Computed single and paired mutations in a minibinder against the ribonuclease VapC of Pseudonocardiaceae

The most distinctive feature of the site is a leucine exposed on a target helix, close to where that helix gives way to a loop. Around it lie further helix residues, a loop carrying acidic side chains, and the end of a neighboring helix. The target was the ribonuclease VapC from Pseudonocardiaceae; VapC proteins are best known as the toxins of bacterial toxin–antitoxin pairs. The binder was a helical minibinder of 63 residues.

Target sequence: MIVVDAGVLIAHFDRTEVHHERATRLLLATGDEPLRMGALTMAEVLVGPCKTGTEDTVRRAMDQLGLQVVGLSSSQVAALAGLRATTGLPMPDCCSLLTAETYGAKLATFDDRLMRIAAVRAVHVLS

Starting binder sequence: MSEEEEERILKEIMEEIIEEALENDLSPDEIVEALKRKMEEHGIPFDLYDAVVLVRVVRRRRQ

Computed backbone of the complex, before any changes:
């Protein structure tokens, strides 16, 4: 199981992104594993498409990947706040990390700080 | 070649490879090489993005 952050998915869908090829090769190399994303992370990815009227196109591309959205429960609010407080990571990164921990998943990210913090917390990082 | 015709040809190529991959239990690498070969035969540039879609579609159909 792979949890992807917003940066990896955005890079895969946009050929002009500096990490486009890197993201696409990562998704190819892990093609044998289920792909997941947190609901808040998905909302972050969709902000731009909503502004440009391309949300339906982006959703269809996500369906082709087999990307499944997963939610955090209200019981996880304290854990999420604790991550933010102890790590200093941006809230979207805390959400991605907590989602990976919750599902025992590998975390796909290109952010160096998120990679290091995830590794300290025994989350397998893909980059 | 029109963009619409290119998309139609790509769809046909992908369906052919999916059938072959399911029948012959092709690996991800074999699926990628089959896509490269078929796209070259039709004069369509190979795109790694299409390889990702194809590999993941085959995985889901094997469940």
């Amino acid at each position: 199981m792979i949890v992807v952050d917003a940066g990896v998915l955005i890079a895969h869908f946009d050929r002009t992104e500096v990490h486009h090829e890197r993201a696409t090769r990562l998704l190819l190399a892990t093609g044998d594993e289920p792909l997941r994303m947190g609901a808040l992370t998905m909302a972050e990815v969709l902000v731009g498409p909503c502004k440009t009227g391309t949300e339906d196109t982006v959703r269809r591309a996500m369906d082709q990947l087999g990307l499944q959205v997963v939610g955090l429960s209200s019981s996880q609010v304290a854990a999420l706040a604790g991550l933010r407080a102890t790590t200093g990571l941006p809230m979207p990164d805390c959400c991605s990390l907590l989602t990976a921990e919750t599902y025992g998943a590998k975390l796909a990210t290109f952010d160096d700080r998120l990679m290091r913090i995830a590794a300290v917390r025994a989350v397998h990082v893909l980059s | 070649m029109s963009e619409e015709e290119e998309e139609r040809i790509l769809k046909e190529i992908m369906e052919e490879i999916i059938e072959e991959a399911l029948e012959n239990d092709l690996s991800p690498d074999e699926i990628v090489e089959a896509l490269k070969r078929k796209m070259e035969e039709h004069g369509i540039p190979f795109d790694l993005y299409d390889a990702v879609v194809l590999v993941r579609v085959v995985r889901r159909r094997r469940q």

The leucine is L28 of the target. In the starting model it was covered by V32 on binder helix 2 and by L48, V52 and V55 on binder helix 3. Helix 3 supplied most of the interface: Y49 lay against target H12 and F13, V53 against Q64, R56 bonded to the target chain around T30 and E33, R59 rested on D32 and P34, and R60 reached D63, Q64 and G66. Just before that helix, binder D47 formed a salt bridge with target R15. All structures and binding outcomes described here are computed estimates, and only experiments could confirm them.

1. D25→N/V57→L. Binder D25, in a loop, had no lasting contact with the target, and V57, on helix 3, only grazed target Q64. Looking at D25→N/V57→L, the predicted binding verdict was favorable, and both mutations were carried forward. N25 still touched nothing and L57 still only grazed Q64. Elsewhere, binder R60 gained a salt bridge with target D63, while R56 lost a hydrogen bond to the T30 side chain. The new charge pairing may have helped, but the two mutations cannot be separated.

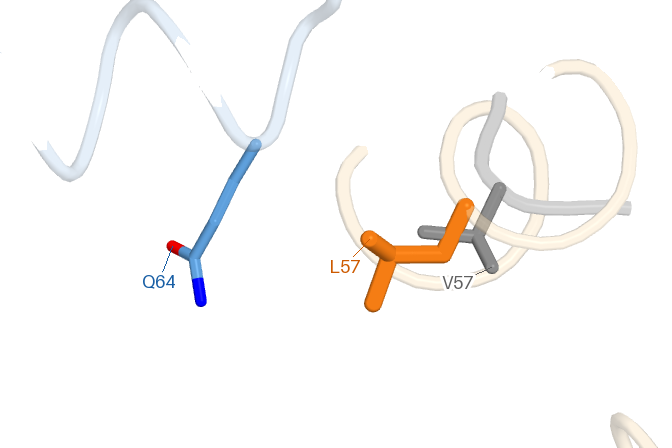
Close-up of V57→L with target Q64, the old side chain in gray, the new one in orange and target residues in blue. Here and below, any dashes link polar atoms that lie close in one sampled model; the description keeps to bonds found in a majority of the models.

2. Y49→F/R56→P. Binder Y49 packed against target H12 and F13. R56, farther along helix 3, hydrogen-bonded to the backbone of T30 and E33 and lay against G31, L35 and L65. All told, the Y49→F/R56→P variant was predicted to bind the target far more weakly, and the running best was kept. The model gave no reliable placement for either new side chain. Proline cannot make arginine's side-chain hydrogen bonds and tends to disrupt helices, a likely though unisolated cause.

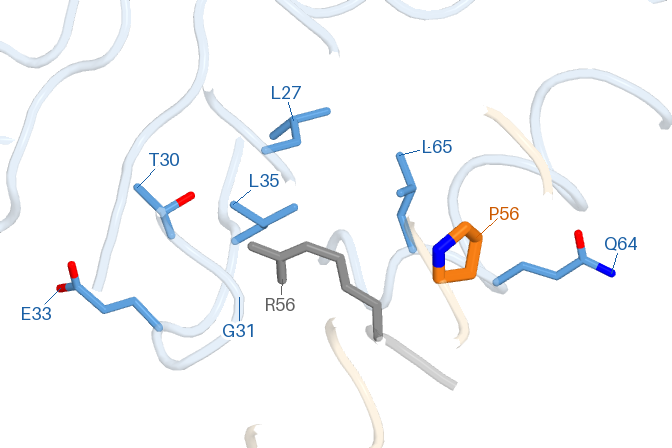
Close-up of R56→P, with target residues including T30, G31, E33 and L65.

3. L48→Q/R59→Y. Binder L48, at the start of helix 3, packed on target T24, R25 and L28; R59, near the helix's other end, lay against D32 and P34. It would seem that L48→Q/R59→Y left predicted affinity for the target much lower, so neither mutation was kept. No dependable bound arrangement emerged. One plausible reason is that glutamine put a polar group where leucine had met L28, and tyrosine gave up a positive charge beside D32.

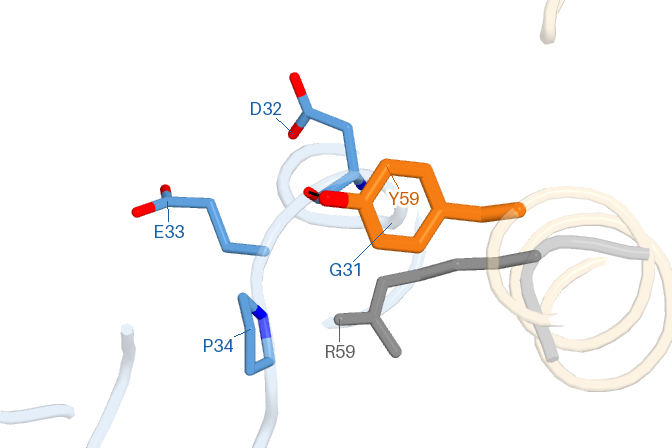
Close-up of R59→Y, with target G31, D32, E33 and P34.

4. I17→V. Binder I17, on helix 1, had no steady contact with the target. I17→V yielded a binder that, compared to the running best, was predicted to grip the target less firmly, and isoleucine stayed. V17 also touched nothing. R56 gained hydrogen bonds to the L27 backbone and to T30, and R60 gained one to the Q64 backbone but lost its salt bridge with D63. These mixed changes do not explain the result; the smaller valine may have loosened packing within the binder.

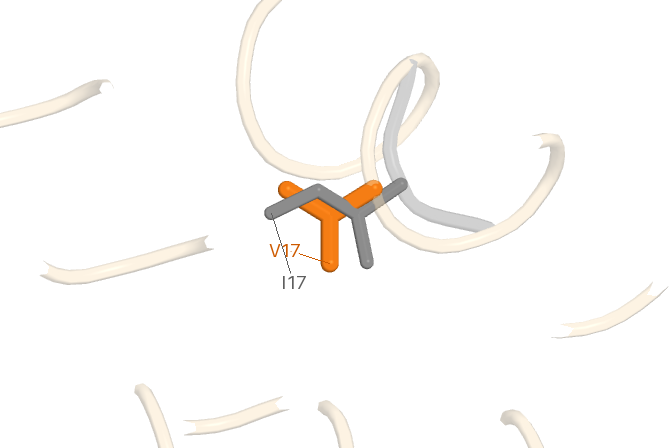
Close-up of I17→V, with no target residue close enough to be drawn.

5. A51→N/V55→A. Both binder residues sat on helix 3 over target L28, with V55 also against G31. A51→N/V55→A, when placed in the running best, shifted predicted binding to the target strongly and unfavorably, and the pair was dropped. The new side chains had no trustworthy position in the model. Asparagine is more polar than alanine, and alanine offers less greasy surface than valine, so cover over L28 probably suffered, though the shares are unknown.

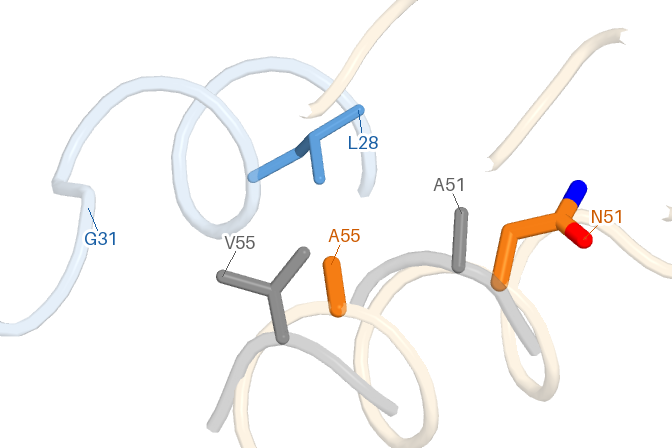
Close-up of A51→N and V55→A, with target L28 and G31.

6. L48→K/L57→V. Binder L48 again packed on target T24, R25 and L28, while L57 just reached Q64. The L48→K/L57→V variant — a drop; it was predicted to bind the target far worse, and both leucines remained. The bound pose could not be assigned with confidence. Lysine would bring a positive charge close to target R25 and replace an oily contact with L28, which may be the larger problem, but the pairing leaves this unproven.

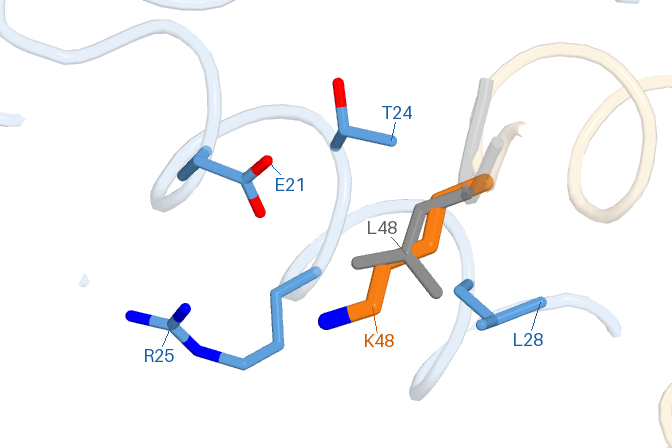
Close-up of L48→K, with target E21, T24, R25 and L28.

7. V53→Y. Binder V53, on helix 3, packed on target Q64. Looking at V53→Y, the predicted binding verdict was unfavorable, and valine was retained. Y53 still packed on Q64, and R56 gained a hydrogen bond to the L27 backbone, but the salt bridge between binder R60 and target D63 was gone. The much bulkier tyrosine may have disturbed its surroundings without improving the contact it inherited.

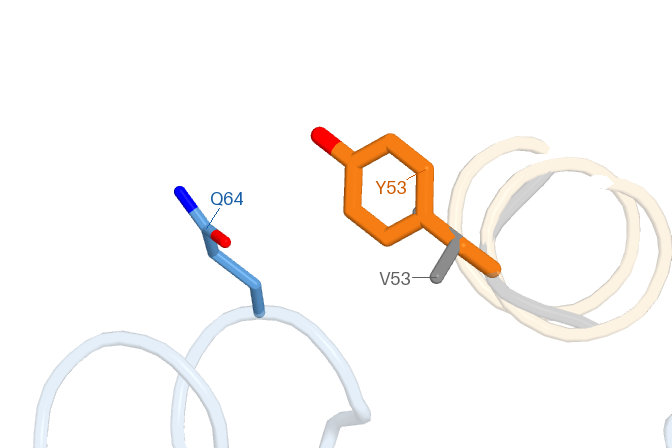
Close-up of V53→Y, with target Q64.

8. Y49→S. Binder Y49 packed on target H12 and F13, here tested with no other mutation alongside. All told, the Y49→S variant was predicted to bind the target more weakly, and tyrosine was kept. S49 made only light contact with H12, H20 and T24, and F13 was left without it. Contacts from V55 to G31 and from R59 to P34 also went, as did the R60–D63 salt bridge, while R56 gained a bond to the L27 backbone. Serine has neither the size nor the aromatic ring to fill tyrosine's place, the likeliest reason.

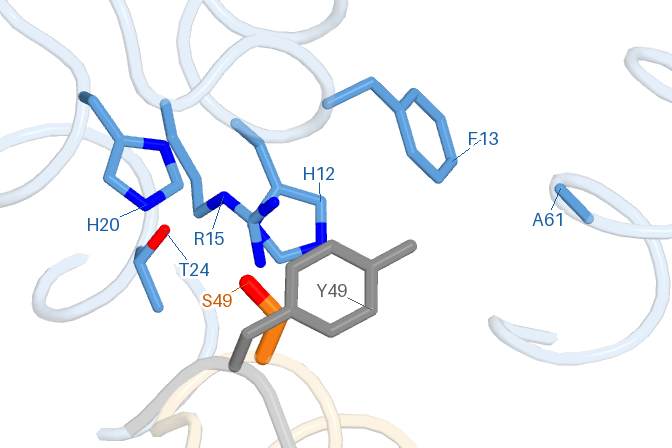
Close-up of Y49→S, with target residues including H12, F13, H20 and T24.

9. D47→E. Binder D47, in the loop before helix 3, held a salt bridge with target R15. It would seem that D47→E left predicted affinity for the target lower, and aspartate stayed. E47 kept the same salt bridge, so the listed contacts do not account for the loss. Glutamate's extra length may have suited this spot less well, but that is only a guess.

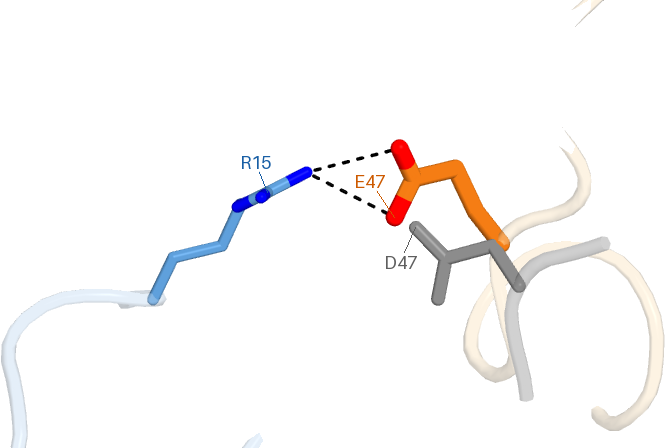
Close-up of D47→E, with target R15.

10. V53→T/R56→W. Binder V53 packed on target Q64, and R56 bonded to the backbone of T30 and E33 while lying against G31, L35 and L65. V53→T/R56→W yielded a binder that, compared to the running best, was predicted to grip the target far less firmly, and it was set aside. Neither replacement could be placed reliably. Tryptophan has bulk but no positive charge and far less hydrogen-bonding capacity than arginine, which may have mattered; threonine's part is unknown.

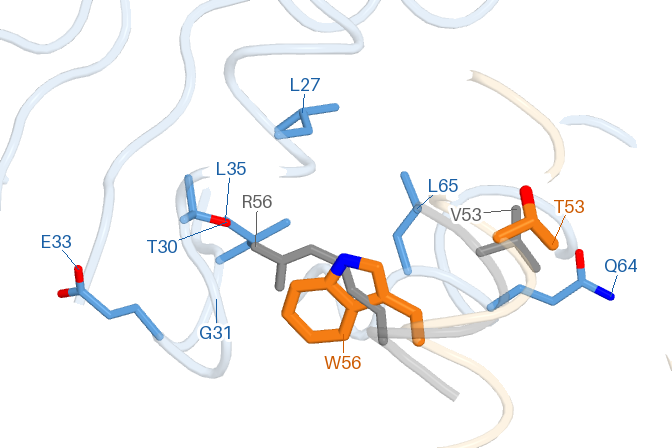
Close-up of V53→T and R56→W, with target residues including T30, G31, E33 and Q64.

11. V32→L/A51→K. Binder V32, on helix 2, and A51, on helix 3, approached target L28 from two sides. V32→L/A51→K, when placed in the running best, shifted predicted binding to the target sharply and unfavorably, and neither was adopted. The model lost its firm view of how the chains fit together. A long, charged lysine in place of a small alanine over L28 is the more obvious suspect, though leucine at 32 was not tested alone.

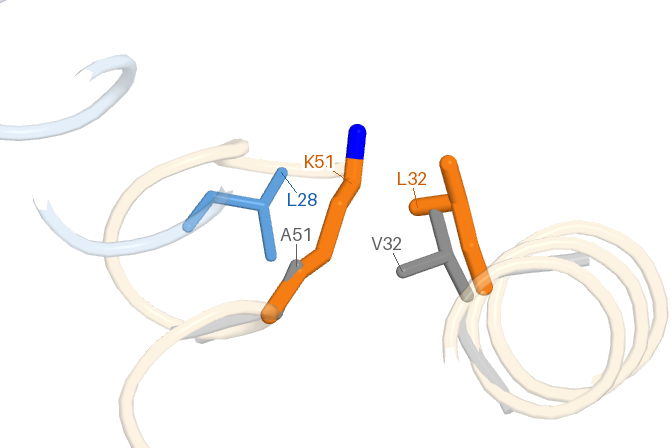
Close-up of V32→L and A51→K beside target L28, with the variant laid onto the earlier design's pose.

12. R56→M/R59→E. Binder R56 bonded to the backbone of target T30 and E33 and covered G31, L35 and L65; R59 lay on D32 and P34. The R56→M/R59→E variant — a drop; it was predicted to bind the target far worse, and both arginines were kept. No settled interface remained to describe. Glutamate would set a negative charge near acidic D32 and E33, where repulsion is expected, while methionine lacks arginine's hydrogen bonds; either could have contributed.

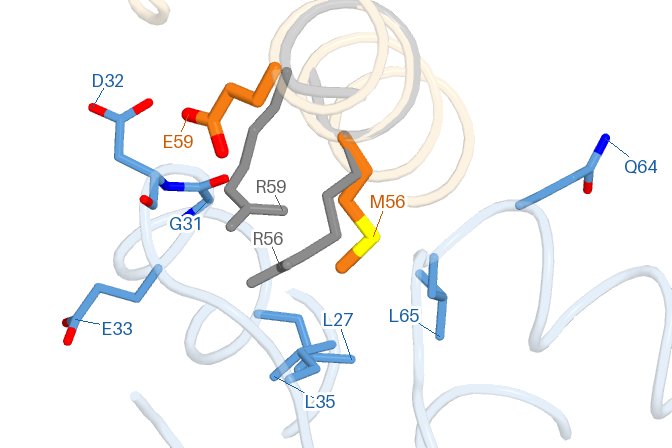
Close-up of R56→M and R59→E near target residues including G31, D32, E33 and L65, with the variant laid onto the earlier design's pose.

13. Y49→F/V55→I. Binder Y49 packed on target H12 and F13, and V55 on L28 and G31. Looking at Y49→F/V55→I, the predicted binding verdict was strongly unfavorable, and the running best stood. Neither new side chain had a credible location. The changes are small: phenylalanine loses only tyrosine's hydroxyl, and isoleucine adds a little bulk. The contacts do not show which mattered.

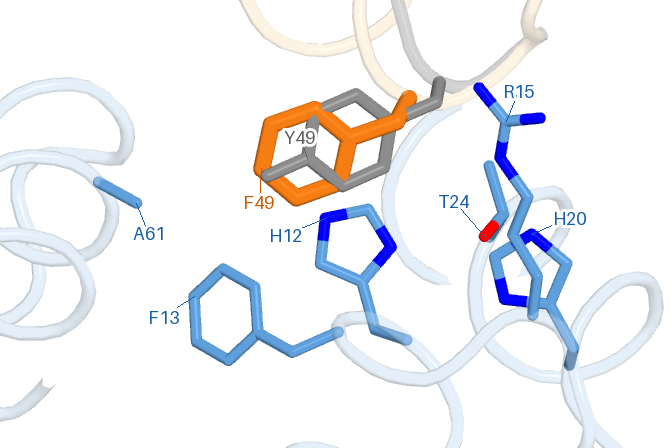
Close-up of Y49→F, with target residues including H12, F13, H20 and T24.

14. L54→A/R60→Q. Binder L54, on helix 3, had no steady contact with the target. R60, near the end of that helix, made a salt bridge with target D63 and a hydrogen bond to its backbone. All told, the L54→A/R60→Q variant was predicted to bind the target more strongly, and both mutations joined the running best. A54 touched nothing, while Q60 bonded to the backbone of D63 and Q64 and packed on G66; L57 now packed properly on Q64. Glutamine's uncharged amide suits backbone bonding, which may have made up for the lost salt bridge, but L54→A could also have contributed.

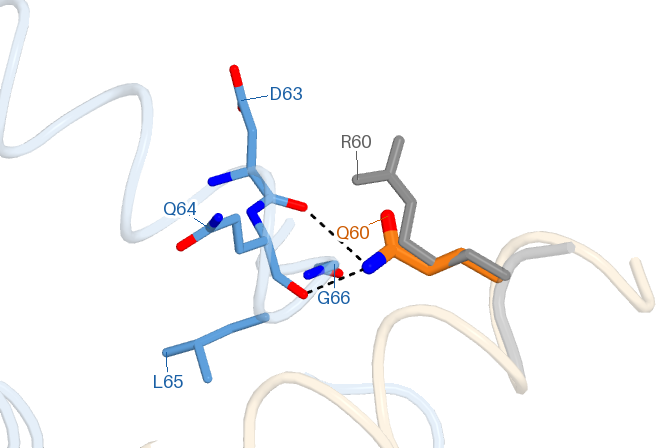
Close-up of R60→Q, with target D63, Q64, L65 and G66.

15. P28→K. Binder P28, on helix 2, had no steady contact with the target. It would seem that P28→K left predicted affinity for the target higher, and lysine was carried forward. K28 hydrogen-bonded to the backbone of target L28 and A29, and R59 gained contact with E33. In exchange, R56 lost its bond to the T30 backbone and its contact with L35. The likely gain is that lysine's long polar side chain reached backbone that proline could not engage.

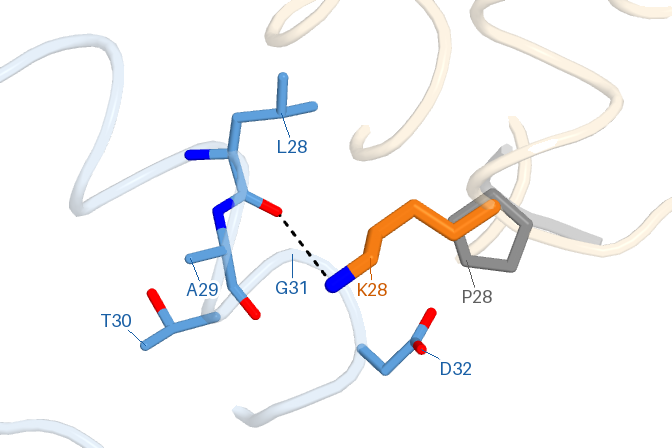
Close-up of P28→K, with target residues including L28, A29 and T30.

16. I18→V. Binder I18, on helix 1, had no steady contact with the target. I18→V yielded a binder that, compared to the running best, was predicted to grip the target about as firmly, so isoleucine was left in place. V18 made no contact either, and L57 no longer packed on Q64. A small trim away from the interface apparently cost little.

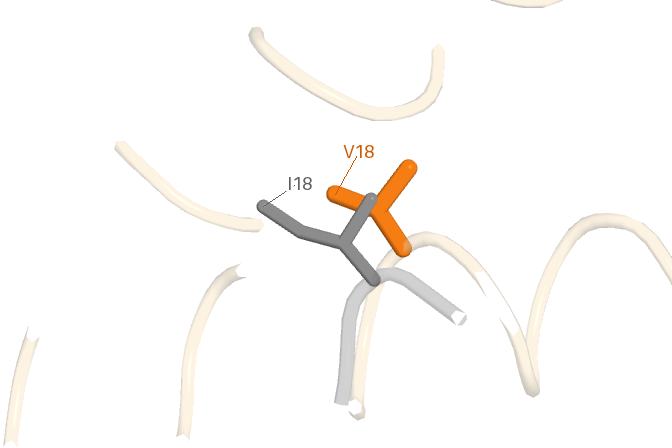
Close-up of I18→V, with no target residue close enough to be drawn.

17. V52→T/R56→L. Binder V52, central on helix 3, packed on target H12, T24, L27 and L28. R56 now bonded to the backbone of G31, E33 and L65 and lay against G31 and L65. V52→T/R56→L, when placed in the running best, shifted predicted binding to the target heavily and unfavorably, and the pair was rejected. The interface could not be modelled with confidence. Leucine cannot replace arginine's hydrogen bonds, a probable factor, with threonine's share unresolved.

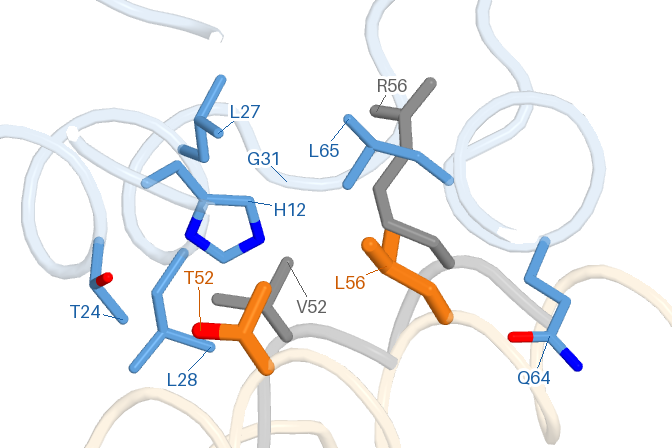
Close-up of V52→T and R56→L, with target residues including H12, L28, G31 and L65.

18. K28→Q/V52→T. Binder K28 bonded to the backbone of target L28 and A29, and V52 packed on H12, T24, L27 and L28. The K28→Q/V52→T variant — a drop; it was predicted to bind the target far worse, and lysine and valine stayed. Here the pose was clear. Q28 kept its bond to the L28 backbone and packed on L28, but lost A29. T52 still packed on H12, L27 and L28 and bonded to the T24 backbone. A51 came away from L28, and R56 exchanged its bonds at G31 and L65 for others at L27 and T30. Threonine's added polarity in a greasy patch may have hurt, yet the contacts do not explain so large a fall.

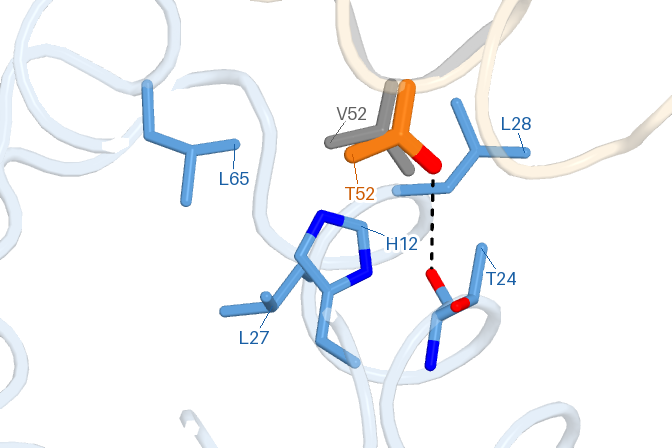
Close-up of V52→T, with target residues including H12, T24, L27 and L28.

The overall best was therefore the design from paragraph 15, which carries D25→N, V57→L, L54→A, R60→Q and P28→K. It was predicted to bind far better than the starting design.

Final binder sequence: MSEEEEERILKEIMEEIIEEALENNLSKDEIVEALKRKMEEHGIPFDLYDAVVAVRLVRQRRQ

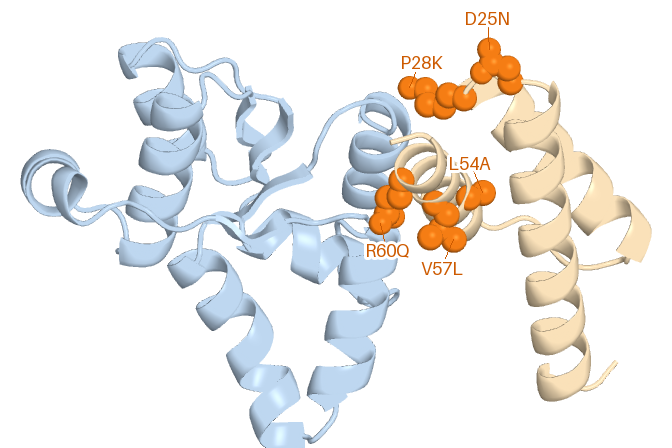
The whole final complex, with the target in pale blue, the binder in pale orange and the side chains that differ from the start as orange spheres.

What the predictions favor for this target is a binder helix with a greasy face over L28 and polar side chains at its edges. L48, V52 and V55, with small A51 between them, formed that face; every replacement tried there fared far worse, but always in a pair, so none is individually proven. Beside it, position 49 favors tyrosine against H12 and F13: serine alone was worse, and phenylalanine was tested only in company. At 53, valine was preferred to tyrosine. Position 47 favors aspartate facing R15, since glutamate was worse even with the salt bridge intact.

At the edges, K28 reaching the backbone of L28 and A29 was the clearest single gain. R56 appears to need its hydrogen bonds to the target backbone: proline, tryptophan, methionine and leucine all accompanied large losses, though never alone. R59 suits the acidic loop at D32 and E33, where a negative charge is best avoided. Glutamine at 60 and leucine at 57 came with gains, but each arrived with a partner. Away from the interface, I17→V was costly and I18→V was not, so residues without target contacts still deserve testing one at a time.